Antibody substitutions against a Methanocorpusculum DUF1805 protein

The target is a DUF1805 domain-containing protein from Methanocorpusculum. Its site spans strands bearing acidic and hydrophobic side chains, neighboring loops and a helix near the C-terminus. All structures and outcomes here are computed; none has been measured.

Target sequence: MDLQYDRPGHAFGTVNGVELEGFCLPVPPSNLIFITAPGVFLGCGFFDMRTFDKLGIAAVRITGVSTLEELLAGKIAELTQSAETSGIRVGMTGNDALLRICSPHTHL

Starting antibody Fv: VH: QVQLVQSGAEVKKPGSSVKVSCKASGGDFDFYYVSWVRQAPGQGLEYLGYIFPLFGSARYNQKFKGRVTITADKSTSTAYMELSSLRSEDTAVYYCARSRLFFSSRASLPYWGQGTMVTVSS VL: DVVMTQSPLSLPVTLGQPASISCRSSQSLVLNNGNNYLYWFQQRPGQSPRRLIYKASNRDSGVPDRFSGSGSGTDFTLKISRVEAEDVGVYYCMQGLQTPPTFGQGTKLEIK

The predicted pose of the binder on its target:
């Protein structure tokens, strides 16, 4: 998937016509990195999956990343129950999670 | 409560431009998408585009590419939509609408302004 | 663009009787999370649109329970169990999944 940046630290893309947004905000010496899409949230190591679980949000946590591209390529370390119910698993990439959720197809 | 108050009706000549304002009340203006939708007399609804005020990032319906500009002024909590090269077909009520940031709420449009009538005639 | 097709376009109804409005999309609006990104709006004469239903079946706050939404994928329905005089207006479906968001043509509900 190709990200289109309109400024440093803000980008958007599409998956099967579904629009998503990416954010990479400086929190030195690191970055706060996340992607929002319909039905799923991809977060860097700063994000607490327990809070997302309590809210029933499909979310994944991907650690060791410094850019949006690394978030997409990185492997899911932790996920919420809603994300798991939707077929997302630890060890999948951020891109795999987006493709899984943003497909306009059948539930299994 | 979210309230959206738009600027008043306008009468314009073909070939000119119009700029409609949409003032939001309440905090957190930076954290809502502001969308623009129009409705020609007796017709349906047509999406023009949106802005995310925090970054000033705007996206447009390709149908209006090159004629629509959407901006925001965070200090006044006001979004603007400017339509250039006006034609009689652009006669419509122009609405702003707000939706929450994140979690795919951008296009859901829960809150609407009162509308601004723009009439394009010679 | 995703085409949204409503039927009927004109809906005369007797007070107290049910009404049903159909909306069909040219592409599926359901994602693998089970959510349908289909929205219903009401526009009373001379007023701004008002959202009634979000994600196909969820009523907004303050919307009477006589309004209900159903359907999944490409076929959706808005039902009014007992039409009241205040229900007169035009009803629009909208998809909010694919860019740009697109609306149906509208269904004008009138009292006979």
């Amino acid at each position: 998937m190709d990200l289109q940046y309109d400024r440093p630290g803000h980008a958007f893309g599409t998956v099967n016509g579904v629009e998503l947004e990416g954010f990479c905000l400086p929190v030195p010496p690191s970055n706060l990195i996340f992607i929002t899409a319909p039905g799923v949230f991809l977060g860097c190591g700063f994000f607490d999956m327990r809070t997302f679980d309590k809210l029933g949000i499909a979310a994944v946590r991907i650690t060791g990343v410094s850019t949006l591209e690394e978030l997409l390529a990185g492997k899911i370390a932790e996920l919420t129950q809603s994300a798991e119910t939707s077929g997302i698993r630890v060890g999948m990439t951020g891109n795999d999670a987006l493709l899984r959720i943003c497909s306009p197809h059948t539930h299994l | 409560q979210v309230q959206l108050v738009q600027s008043g009706a306008e009468v314009k000549k073909p070939g000119s431009s119009v700029k409609v304002s949409c003032k939001a009340s309440g905090g957190d203006f930076d954290f809502y998408y502001v969308s623009w939708v129009r409705q020609a007399p007796g017709q349906g609804l047509e999406y023009l585009g949106y802005i995310f005020p925090l970054f000033g990032s705007a996206r447009y319906n390709q149908k209006f590419k090159g004629r629509v500009t959407i901006t925001a002024d965070k200090s006044t909590s006001t979004a603007y939509m400017e339509l250039s090269s006006l034609r009689s077909e652009d006669t419509a009520v122009y609405y702003c609408a707000r939706s929450r940031l994140f979690f795919s709420s951008r296009a859901s449009l829960p809150y609407w302004g009162q509308g601004t009538m723009v009439t394009v005639s010679s | 663009d995703v085409v949204m097709t409503q039927s009927p376009l004109s809906l005369p109804v007797t007070l107290g009787q049910p009404a049903s409005i159909s909306c069909r999309s040219s592409q599926s609006l359901v994602l693998n999370n089970g959510n349908n990104y289909l929205y219903w709006f009401q526009q009373r004469p001379g007023q701004s649109p008002r959202r009634l239903i979000y994600k196909a079946s969820n009523r907004d706050s303050g919307v009477p329970d006589r309004f209900s939404g159903s359907g999944s994928g490409t076929d959706f329905t808005l039902k009014i169990s007992r039409v009241e005089a205040e229900d007169v207006g035009v009803y629009y479906c909208m998809q909010g999944l694919q860019t740009p968001p697109t609306f149906g043509q509208g269904t004008k509900l009138e009292i006979k």

Numbering is sequential along each chain. Antibody residues are marked VH or VL, and unmarked residues are the target's. Each variant is built on and compared with the current lead, initially the starting Fv.

VL Leu31Asp + Asn32Tyr replaces a leucine resting on Pro38 and Cys102 and an asparagine hydrogen-bonded to the Arg100 backbone. The pair is expected to hurt. No reliable pose emerges, so the cause is uncertain, though aspartate probably suits that nonpolar patch poorly.

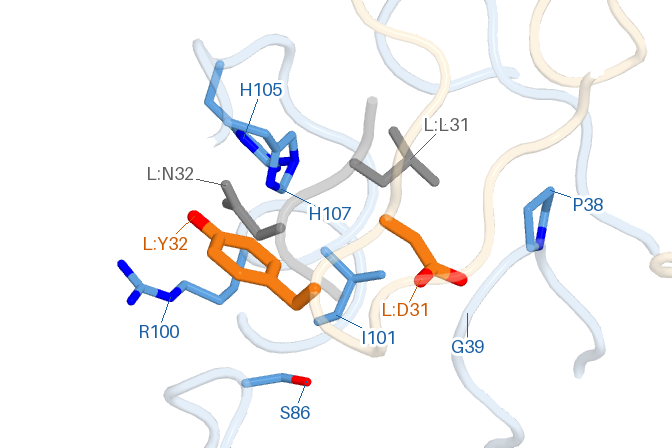
VL Leu31Asp + Asn32Tyr, with old side chains gray, new ones orange, and target residues including Pro38 and Arg100 blue. Dashes in these pictures mark polar contacts in a single prediction; the description keeps to bonds found in a majority of the models.

VH Phe102Tyr + VL Gly34Ile adds a hydroxyl to a ring lying against Phe34 and Thr36 and enlarges a glycine with no stable contact. This is also expected to hurt. The antibody cannot be placed with confidence, leaving no contacts to explain why.

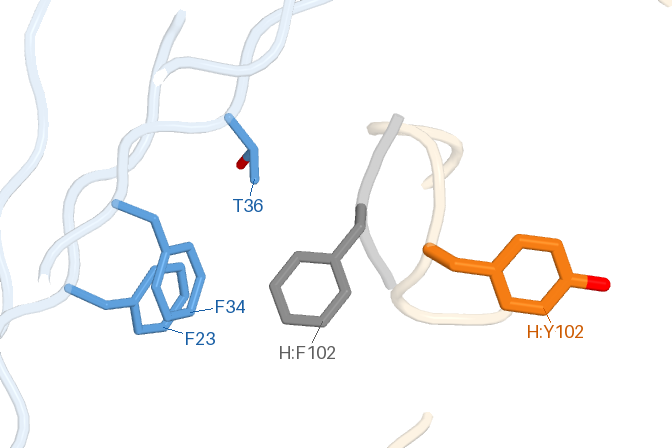
VH Phe102Tyr beside Phe23, Phe34 and Thr36.

VH Phe102Val + VL Ser28Arg removes that same ring and replaces a serine that has no regular partner. Predicted binding is about unchanged, and the current lead stays. The valine loses contact while the arginine hydrogen-bonds to the His105 backbone, so loss and gain may cancel.

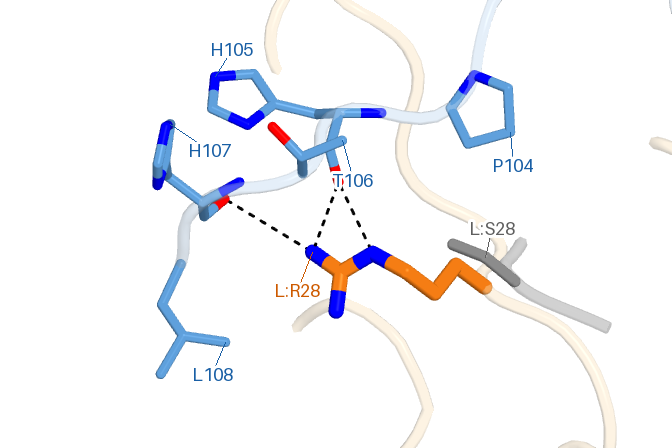
VL Ser28Arg near the target's tail, Pro104 to Leu108.

VH Tyr33Phe + Phe55Ser alters a tyrosine hydrogen-bonded to Glu21 and a phenylalanine nestled among Arg7, His10, Phe23 and Leu25. Together they are expected to hurt. No dependable pose results, plausibly because both a bonding hydroxyl and a broad packing surface are gone.

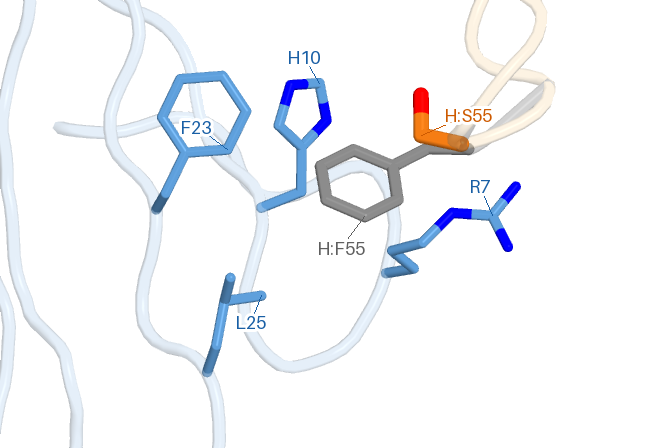
VH Phe55Ser laid onto the earlier pose, with Arg7, His10, Phe23 and Leu25.

VH Ser57Lys + VL Asn32Gln + VL Gly34Gln lengthens a serine bonded to Asp6 and His10, the asparagine bonded to Arg100, and the unengaged glycine. The expectation is that this hurts. The longer side chains may crowd the interface, but the pose is too uncertain to tell.

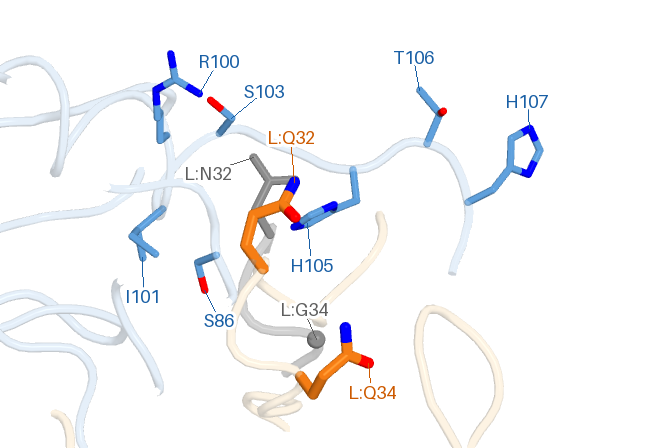
VL Asn32Gln + Gly34Gln near Ser86, Arg100 and Ile101.

VL Gln98Arg + Thr99Arg changes a glutamine that bonds to the Asn16 backbone and leans on Gly17, and a threonine that grazes Gly17 and Glu19. This variant is expected to help and becomes the current lead. VL Arg98 keeps the glutamine's contacts, VL Arg99 forms a salt bridge with Glu19, and VL Asn32 gains a main-chain hydrogen bond with Ser103. Charge pairing with the acidic strand is a likely contributor.

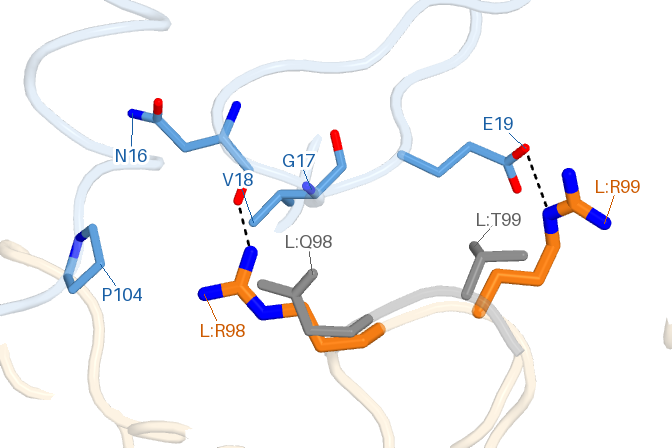
VL Gln98Arg + Thr99Arg beside Asn16, Gly17 and Glu19.

VH Arg106Pro + VL Arg98Gln replaces an arginine salt-bridged to Glu19 and Glu21 and reverts the one touching Asn16 and Gly17. The combination is expected to hurt. The proline holds no contact and the glutamine only brushes the target. New packing elsewhere on Leu25, Phe34 and Ile101 apparently fails to compensate.

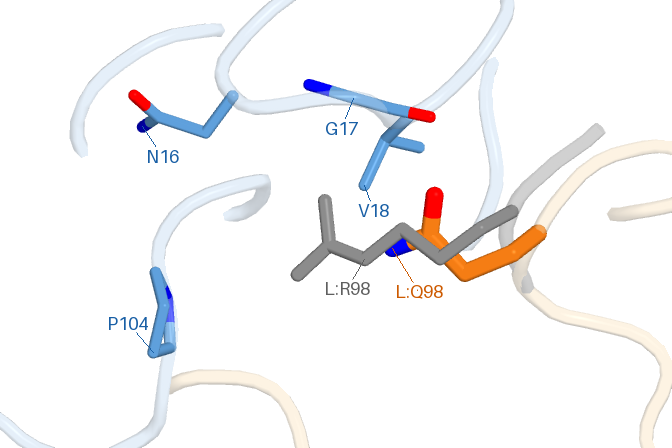
VL Arg98Gln beside Asn16, Gly17 and Val18.

VL Leu31Asn + Asn32Gly changes the leucine on Pro38 and Cys102 and an asparagine now engaging Arg100, Ile101, Ser103 and His105. These substitutions are expected to hurt. VL Asn31 bonds to the Pro38 backbone and touches Ile101, while VL Gly32 keeps only the main-chain bonds with Ile101 and Ser103. Polar contact may be a poor replacement for leucine's packing.

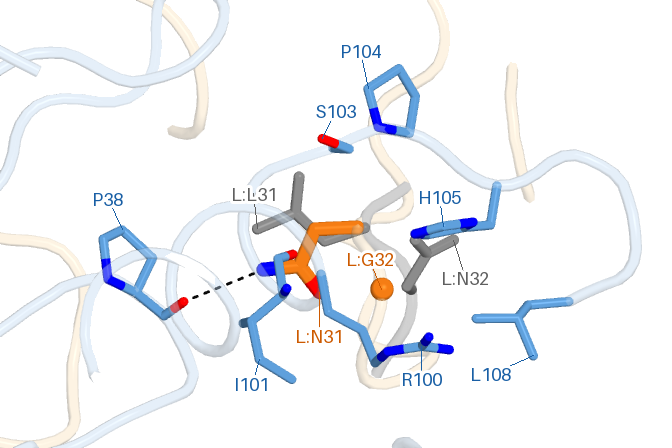
VL Leu31Asn + Asn32Gly with Pro38, Ile101 and Ser103.

VH Gly56Asp + Ser105Pro alters two loop residues, neither in regular contact with the target. The pair is expected to help, and both enter the current lead. Neither new residue makes steady contact at this stage, so contacts do not explain the gain; an effect on loop shape is possible.

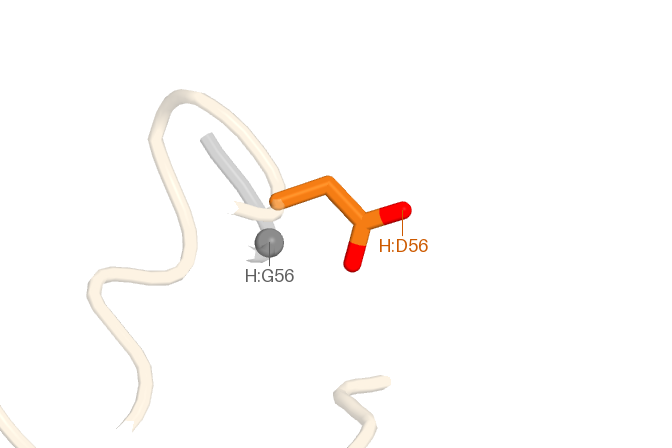
VH Gly56Asp, with no target residue close enough to draw.

VH Phe52Arg + Phe102Tyr changes one ring lying on Phe23 and another now against Phe34 and Phe41. This is expected to hurt. VH Arg52 gains a salt bridge to Glu21 as VH Arg106 loses its own, and the tyrosine disengages. The variant seems to give up aromatic packing merely to swap Glu21's partner.

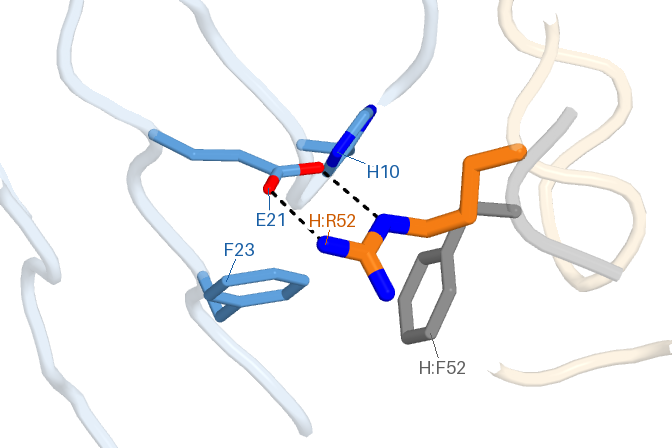
VH Phe52Arg with His10, Glu21 and Phe23.

VH Phe55Leu + VL Arg98Gly shrinks the residue among Arg7, His10, Phe23 and Leu25 and removes an arginine bonded to the Asn16 and Gly17 backbones. It is expected to hurt badly. The leucine keeps most contacts but no longer packs against Arg7, and the glycine loses hold of the target. Either loss could be responsible.

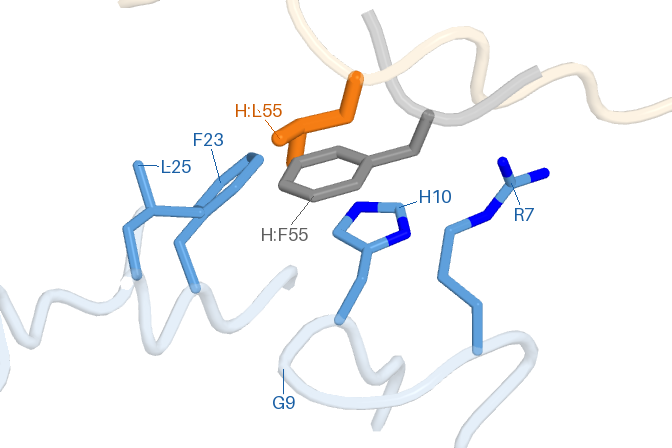
VH Phe55Leu among Arg7, His10, Phe23 and Leu25.

VH Arg100Asp + VH Phe102Pro + VL Val30Leu replaces an arginine without a stable partner, the ring on Phe34 and Phe41, and a valine touching His105. The set is expected to help and is carried forward. The aspartate remains unengaged, the leucine keeps His105, and the proline settles against Leu55 and Ile57. VH Phe52 now reaches Phe34, while VH Tyr33 bonds to Thr36 and VH Tyr50 to Glu21. This repacking may outweigh losses such as the VH Ser57 bond to Asp6, though no single substitution can be credited.

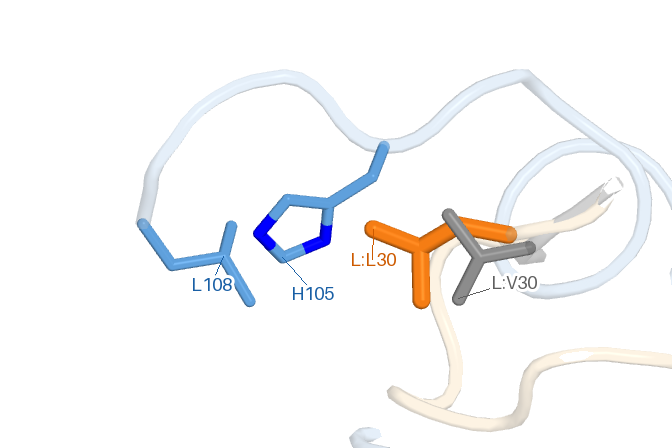
VL Val30Leu beside His105 and Leu108.

VH Arg106Ala + VL Asn32Gly trims an arginine now touching Pro38 and the Glu19 backbone, and the asparagine contacting Arg100, Ile101, Ser103 and His105. Expected to help, this pair joins the current lead. The alanine only skims Pro38, the glycine retains the main-chain bonds with Ile101 and Ser103, and VL Arg99 gains a salt bridge to Glu21. VH Arg106 may have become dispensable once its salt bridges were gone. Glycine's acceptance here also suggests that VL Leu31Asn was the earlier liability, although the background differs.

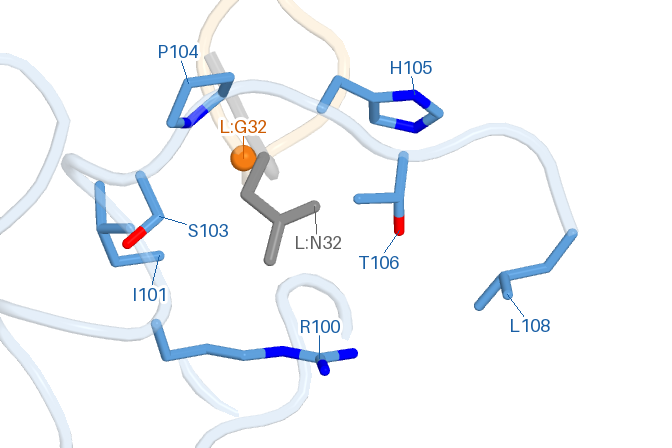
VL Asn32Gly with Arg100, Ile101, Ser103 and His105.

VH Phe52Arg + VL Arg99Lys replaces the ring on Phe23 and Phe34 and the arginine that lies along Glu19 and pairs with Glu21. The change is expected to hurt severely. VH Arg52 pairs with Glu21 and VL Lys99 with Glu19, but the pose shifts, breaking the bonds from VH Tyr33 to Thr36 and VH Tyr50 to Glu21. New salt bridges apparently cannot replace the previous fit.

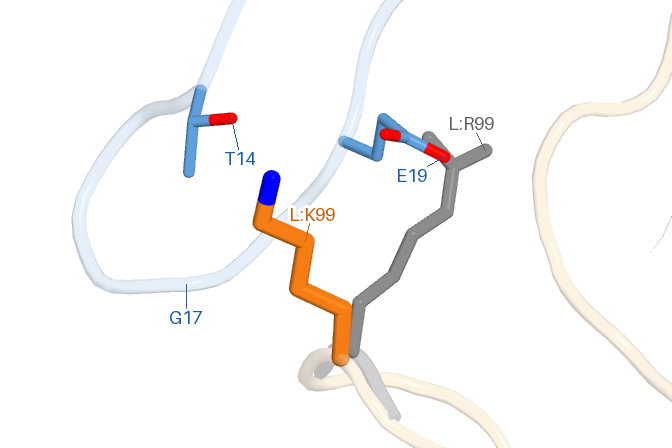
VL Arg99Lys near Thr14, Gly17 and Glu19, with the old binder laid onto the new pose.

VL Leu31Asp + Tyr37Ser changes the leucine against Pro38, Ile101 and Cys102 and a tyrosine bonded to the Gly39 backbone. This is expected to hurt greatly. The aspartate scarcely reaches the target, the serine makes no lasting contact, and VL Leu97 comes away from Val18 and Pro38. The hydrophobic cluster around Pro38 appears to unravel.

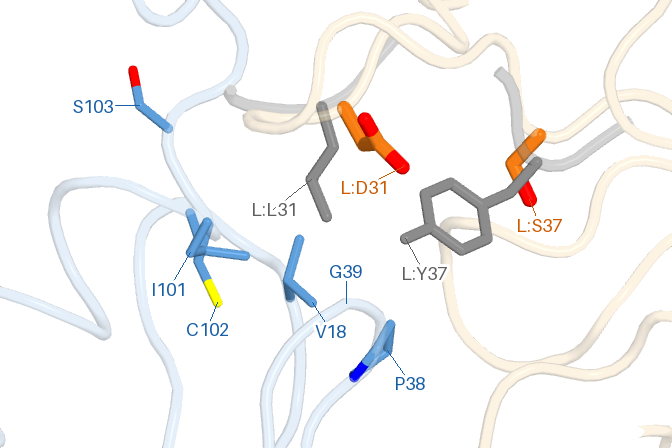
VL Leu31Asp + Tyr37Ser with Val18, Pro38, Gly39 and Ile101.

VH Phe52Met + VL Asn33Gln exchanges the ring on Phe23 and Phe34 and an asparagine in faint contact with Gly39, Ser86 and Ile101. The variant is expected to hurt. The glutamine rests on Ile101, but the methionine keeps only Phe23, and packing elsewhere on Pro38, Phe47 and Ile57 is lost. A flexible chain may support this surface less well than a ring.

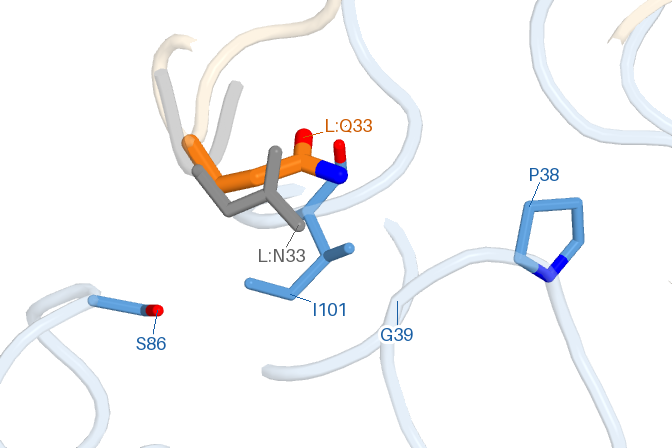
VL Asn33Gln near Pro38, Gly39, Ser86 and Ile101.

The best design overall carries VH Gly56Asp + Arg100Asp + Phe102Pro + Ser105Pro + Arg106Ala and VL Val30Leu + Asn32Gly + Gln98Arg + Thr99Arg. Its interface is modelled with confidence, and it is predicted to be far better than the starting Fv.

Final antibody Fv: VH: QVQLVQSGAEVKKPGSSVKVSCKASGGDFDFYYVSWVRQAPGQGLEYLGYIFPLFDSARYNQKFKGRVTITADKSTSTAYMELSSLRSEDTAVYYCARSDLPFSPAASLPYWGQGTMVTVSS VL: DVVMTQSPLSLPVTLGQPASISCRSSQSLLLGNGNNYLYWFQQRPGQSPRRLIYKASNRDSGVPDRFSGSGSGTDFTLKISRVEAEDVGVYYCMQGLRRPPTFGQGTKLEIK

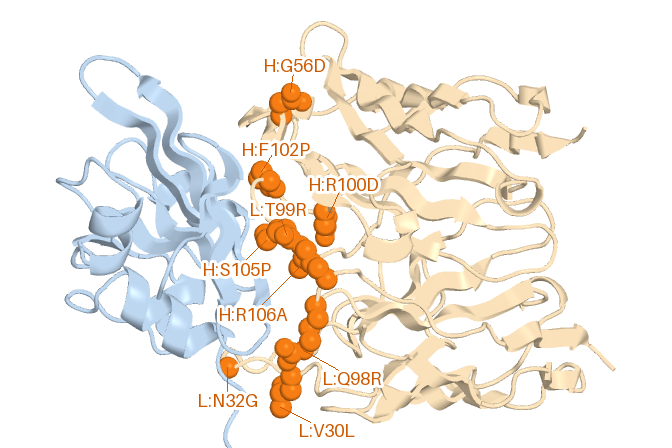
The final complex, target pale blue and antibody pale orange, with side chains that differ from the start as orange spheres.

The predictions favor hydrophobic cover for the target's nonpolar patches, though substitutions always came in groups and individual roles are inferred. VH Phe52 and VH Phe55 supply rings around Phe23, and VH Phe103 meets the target's Phe34, Phe41, Phe47 and Phe52. Compact prolines fit nearby, VH Pro102 on Leu55 and Ile57 and VH Pro105, in the final model, on Thr36 and Ala37. VL Leu31 and VL Leu97 flank Pro38.

For the polar parts, they favor VH Arg59 and VL Arg99 opposite Glu19 and Glu21, VL Arg98 at the Asn16 and Gly17 backbones, and hydrogen-bonding tyrosines at VH 33, VH 50 and VL 37. Glycine suffices at VL 32, where the main chain does the bonding. They argue against polar residues at VL 31, tyrosine at VH 102, glycine at VL 98, and giving up the rings at VH 52 or VH 55, even where a new salt bridge results.